Side-chain recognition between a nanobody and a DUF3052 protein

Target, a DUF3052 domain-containing protein from Streptomyces longisporoflavus, possibly a single domain: MSETARQASSGRDLAERLGFEPSQTVLVFGRGGECDQALRASIEEVTGAEVVNEEYADAVDVVLLWWRRDDGDLRDTLTRAKESLADGGRIWLLTPKVEHDGYVDPSEINDSGQAAGLGQTSSITLTRNWLAACLQPPAVM

Starting nanobody: EVQLVESGGGLVQAGGSLRLSCVASGISVETAILAWYRQPPGNERDWVATIHGSTKLYADSVKGRFTVSRDNAKNTLYLQMNSLEPEDTATYYCWDFVDDIWGQGTLVTVSS

Predicted structure:
Amino acid sequence: MSETARQASSGRDLAERLGFEPSQTVLVFGRGGECDQALRASIEEVTGAEVVNEEYADAVDVVLLWWRRDDGDLRDTLTRAKESLADGGRIWLLTPKVEHDGYVDPSEINDSGQAAGLGQTSSITLTRNWLAACLQPPAVM
Amino acid sequence: EVQLVESGGGLVQAGGSLRLSCVASGISVETAILAWYRQPPGNERDWVATIHGSTKLYADSVKGRFTVSRDNAKNTLYLQMNSLEPEDTATYYCWDFVDDIWGQGTLVTVSS
Repeated sequence: MSETARQASSGRDLAERLGFEPSQTVLVFGRGGECDQALRASIEEVTGAEVVNEEYADAVDVVLLWWRRDDGDLRDTLTRAKESLADGGRIWLLTPKVEHDGYVDPSEINDSGQAAGLGQTSSITLTRNWLAACLQPPAVM
Repeated sequence: EVQLVESGGGLVQAGGSLRLSCVASGISVETAILAWYRQPPGNERDWVATIHGSTKLYADSVKGRFTVSRDNAKNTLYLQMNSLEPEDTATYYCWDFVDDIWGQGTLVTVSS
């Protein structure tokens, strides 16, 4: 879906590619800088509810994780994010593009995901500066 | 190519009002995720407001005084600033989230 593709920079197209739906609970980890408020506005427009933080006690449908190479142990963080997911939930791992500080090698994303019991199901460009990788637990048995 | 051009800045007395404009090209303000930021002299850039669809978010420091809006026919984003205070003095920028495009800014000076 890149028809009107140059105009597909709209928030509606981004929310569609990220798969947000009404009534989903979205937990946000980490700091996106200028992007935090903008992404939250786009999410809340679709879901109808404020995003939650790590103090939220219940399972969530989506975890958004802002991550830079030097933010610590990605494997451990993904393991904790996975524990927050409801059945059928997913993690969007948000990392800088290769030309920016904090870039995370795709092999590290794949290796850390597998170590946490997650598979990468898609990858998209979130913004000019950020990539998003979708990580999910194996299908429910 | 995405471009954002701010205008409407100037000198205003405390308690006054001012409306800033941001004319967009290469994107639609109707569907884009757009924000206003400001940079006070000698300080870091601070978030002011974000608009996407029907959702509008504001920094606590401007709630009740500032209103973000848009005119889809003119492809223009607005910031209406009321009850201005000297602390609102800053260069104001509009920003396109997805494309990471900033305007060049427009200076607002609020005198006491």

The target site comprised a helix bearing Q37, A38, A41 and E45, the adjacent loop residue E34, a segment around R12 and L14, and a strand and loop spanning L126 to N129. Numbering is sequential along each chain, without an antibody scheme. All structures were generated by a model and all binding effects predicted from them, with nothing measured. Each variant was made from, and compared with, the running best.

1. W95Y, F97A and V98I, all in the nanobody's CDR3, were strongly favored by the calculation. Y95 kept the tryptophan's contact with target E34 but released C35 and A38, while A97 gave up most of the phenylalanine's packing. I98 preserved a backbone hydrogen bond to target R128 and reached L14. Less aromatic bulk may have let the loop settle, although the contributions were not separated. This became the running best.

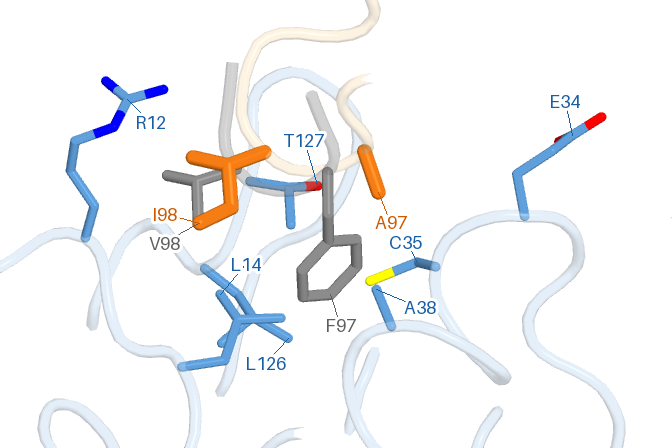
V98I and F97A near target L14, A38 and T127, with old side chains gray, new ones orange and target residues blue. The close-ups each come from a single predicted structure, whose polar contacts are dashed; the text follows the consensus of the predictions, so the two can differ.

2. With T55I and L57F in CDR2, computed binding fell sharply, and the model found no reliable placement. T55 had hydrogen-bonded to target E45, and L57 had rested against R40 and A41. Isoleucine lacks a hydroxyl and phenylalanine needs more room, so either could have been responsible.

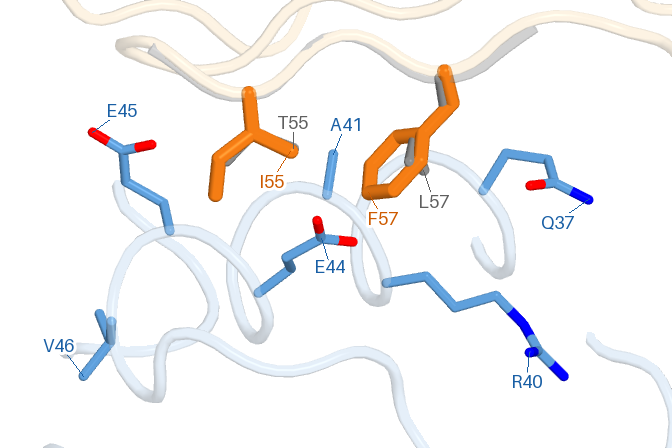
T55I and L57F laid onto the earlier pose, beside target R40, A41 and E45.

3. The predicted effect of I33V in CDR1 and D96Q in CDR3 was positive. V33 retained target A38 but lost L14, and neither residue at 96 made a steady contact. Binder D100 gained packing against target N129. These contacts did little to explain the improvement, and both substitutions were carried forward.

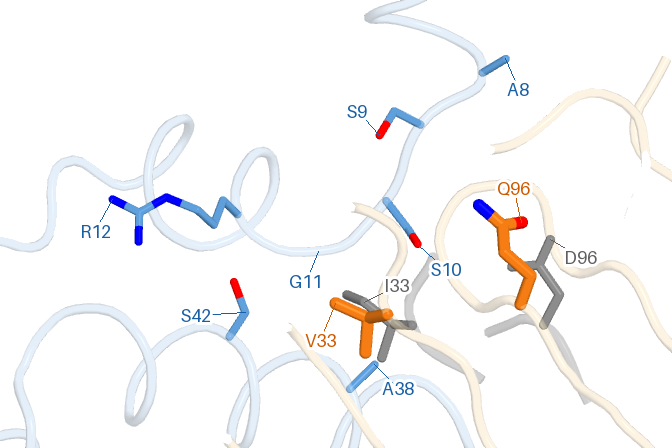
I33V and D96Q with target G11, R12 and A38.

4. T55R with Y95W made the nanobody much less likely to bind, by the model, and left its position uncertain. T55 had fitted against target A41, E44 and E45, and Y95 against E34. Arginine might seem suited to the glutamates, but its length could have disrupted the threonine's close hydrogen bonding. The restored tryptophan may also have contributed.

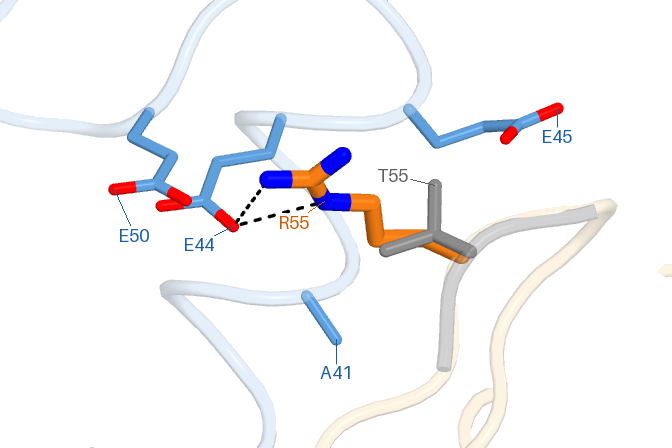
T55R beside target A41, E44 and E45.

5. D99S in CDR3 was expected to hurt badly, and no dependable complex emerged. D99 had bonded to target R128 through its backbone, which serine could also do. The loss therefore suggested a role for the carboxylate, perhaps in shaping the loop or complementing nearby arginines.

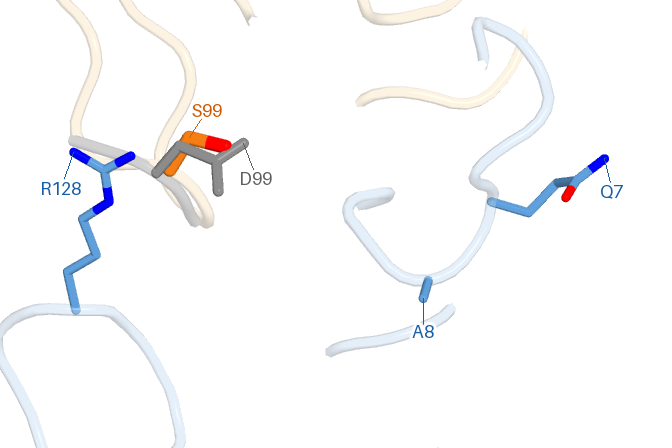
D99S near target R128.

6. The reversion Q96D was strongly disfavored by the calculation. Aspartate formed a salt bridge with target R12 where glutamine had no steady partner, while binder T55 lost contact with target E44. The contacts offered no clear explanation, but the comparison supported a contribution from Q96 in variant 3. A new salt bridge did not guarantee a predicted gain.

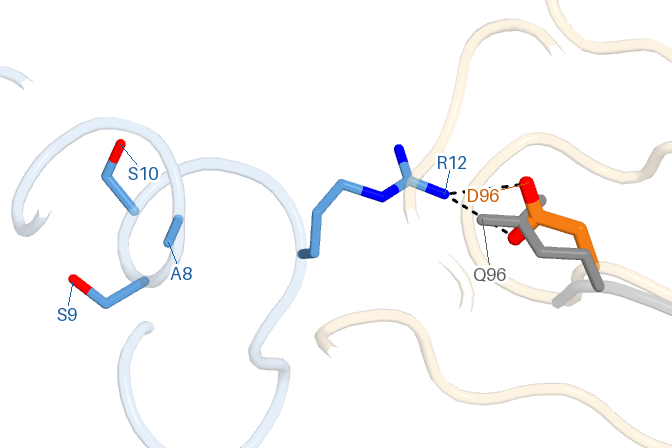
Q96D near target S10 and R12.

7. Computed binding went up with V33T. Threonine, similar to valine in shape, kept the contact with target A38, and binder H52 gained a hydrogen bond to target D13. The added hydroxyl may have suited these partly polar surroundings. T33 joined the running best.

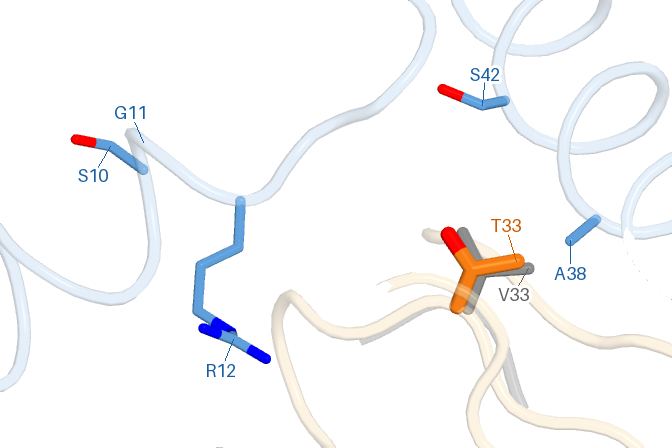
V33T among target R12, A38 and S42.

8. H52I in CDR2 had a large negative predicted effect. Isoleucine still touched target A41 and S42 and added R12, but lost the histidine's hydrogen bond to D13 and its contact with E45. Binder D99 also lost the salt bridge it had by then formed with target R12, and binder D100 approached the like-charged target E34. A polar ring apparently served here better than hydrocarbon.

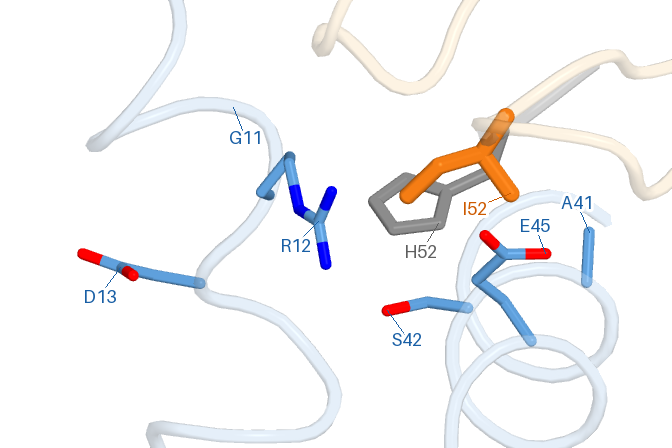
H52I with target D13, A41, S42 and E45.

9. The calculation heavily disfavored S54G and L57D in CDR2 combined with D100Q in CDR3. The nanobody adopted a different pose. G54 lacked the serine's hydrogen bonds to target E45, D57 only grazed A41, and Q100 lay against W66 and W130 instead of R128 and N129. With several anchors altered at once, no single cause could be assigned.

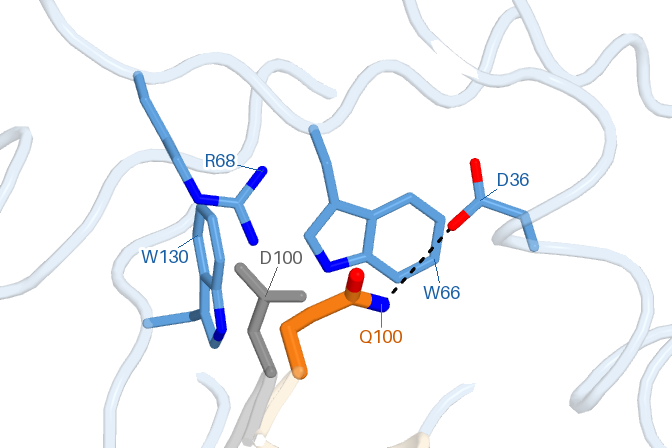
D100Q near target W66 and W130, with the old binder laid onto the new pose.

10. S28Q and T33F in CDR1 were expected to hurt severely, and the model could not place the variant with confidence. S28 had no steady partner, whereas T33 sat against target A38. Crowding by the phenyl ring was a plausible cause, though it was not tested alone.

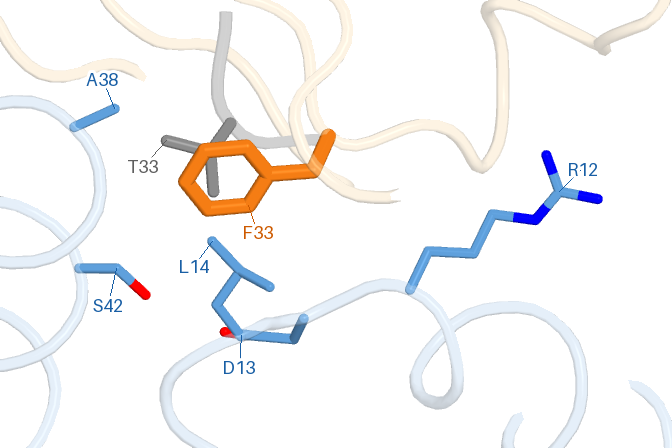
T33F near target L14, A38 and S42.

11. Computed binding dropped steeply for I27L and T31R in CDR1 together with T55R, and no convincing arrangement was found. I27 had only brushed target R12, and T31 had no lasting contact, but T55 had hydrogen-bonded to E45. This repeated setback cast suspicion on R55 without isolating it.

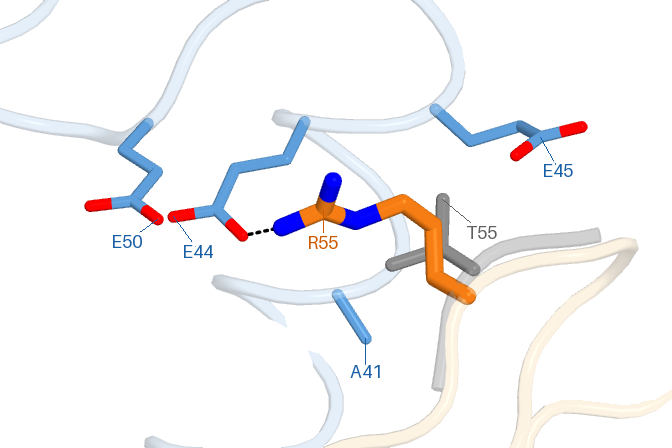
T55R with target A41, E44 and E45.

12. G53S in CDR2, with Q96D and I98V, left predicted binding about the same. S53 added a hydrogen bond to target E45, and residue 96 only skimmed R12 in either form. V98 held target R12, L14 and the R128 backbone but lost R17. Gains and losses may have cancelled, or the cost of D96 may have depended on context. The running best was retained.

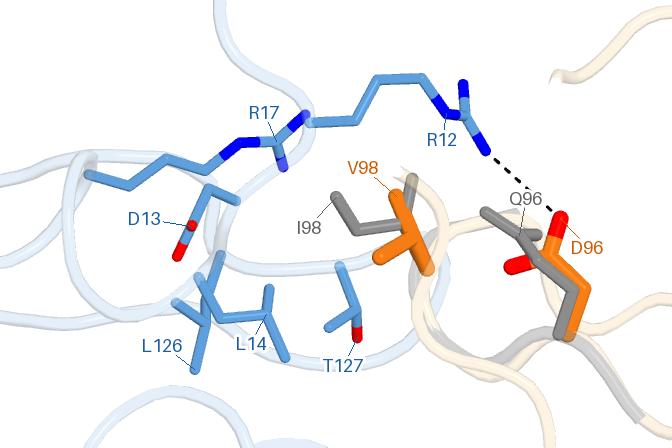
I98V and Q96D near target R12, L14 and R17.

13. I98A was far less likely to bind, by the model. The backbone hydrogen bond to target R128 survived, but packing against R12, L14 and R17 disappeared. A branched hydrophobic side chain seemed necessary to cover the leucine and the aliphatic parts of the arginines.

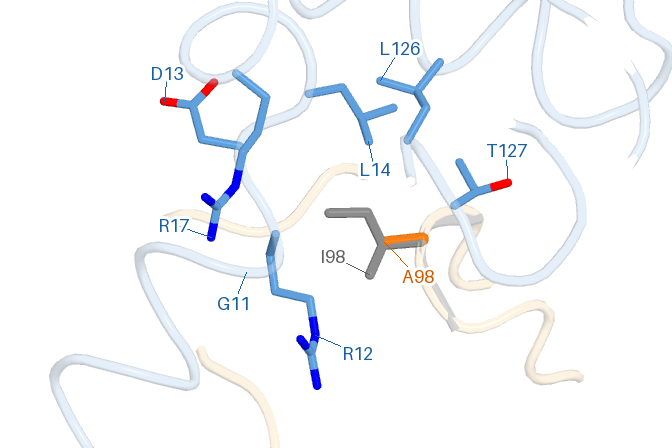
I98A facing target R12, L14 and R17.

14. For L57G with Y95K, the predicted effect was strongly negative. Both contacts of the running best were displaced as the nanobody took another pose: residue 57 left target R40 and A41 for the vicinity of Q120 and T121, and residue 95 left E34. K95 instead touched target S107 and paired with D111, which evidently did not compensate.

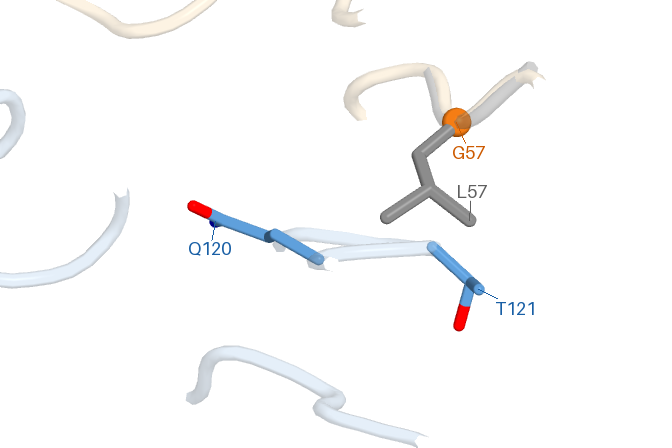
L57G near target Q120 and T121, with the old binder laid onto the new pose.

15. Under G53F, Y95P and D99E, computed binding went down greatly. F53 leaned on target E45, but P95 lost E34, and E99 exchanged the R12 salt bridge for a backbone hydrogen bond to R128. The pose shifted, and binder I98 lost its hold on target R12, L14 and R128. Proline or the longer acid may have distorted CDR3.

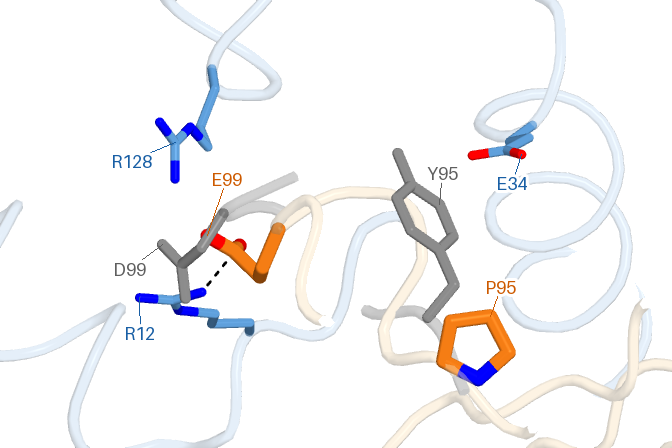
D99E and Y95P with target R12, E34 and R128.

16. T50Y in CDR2 was expected to hurt greatly, and gave no trustworthy pose. Threonine had lain lightly against target Q37, A38 and A41. That space probably could not accommodate an aromatic ring.

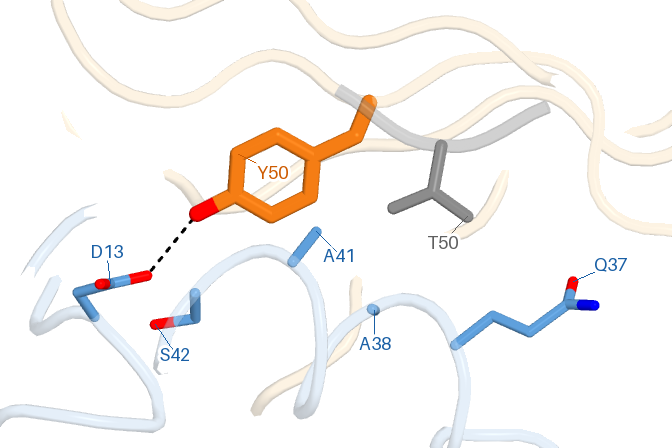
T50Y near target Q37, A38 and A41.

The best design overall was variant 7, carrying I33T, W95Y, D96Q, F97A and V98I. Its predicted binding was far better than that of the start, and its interface was modelled with confidence.

Final nanobody: EVQLVESGGGLVQAGGSLRLSCVASGISVETATLAWYRQPPGNERDWVATIHGSTKLYADSVKGRFTVSRDNAKNTLYLQMNSLEPEDTATYYCYQAIDDIWGQGTLVTVSS

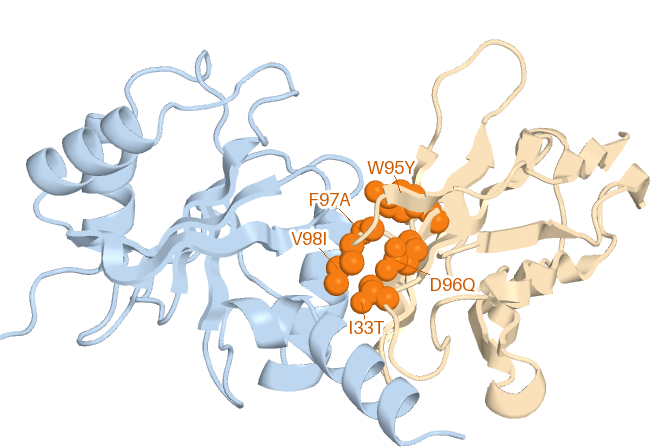
The final complex, with the target pale blue, the binder pale orange and side chains changed from the start as orange spheres.

Along the target helix, the predictions favored compact binder residues at 33 and 50, a polar histidine at 52 reaching target D13, hydroxyl groups at 54 and 55 for target E45, and leucine at 57 over target R40 and A41. Binder Y37, Y95 and W102 gathered around target E34, and binder W47 covered target Q37, although the framework residues were never varied.

In CDR3, they favored a branched hydrophobe at 98, lying against target L14 and bonding through its backbone to R128, with aspartates at 99 and 100 for target R12 and N129. Alanine at 97 came with the largest gain, and glutamine was the safer choice at 96. The changes to avoid, by the calculation, were an aromatic ring at 50, isoleucine at 52, alanine at 98 and serine at 99. Bulk at 33 or 55, and replacement of L57 or Y95, were disfavored only in combinations and so remained less certain.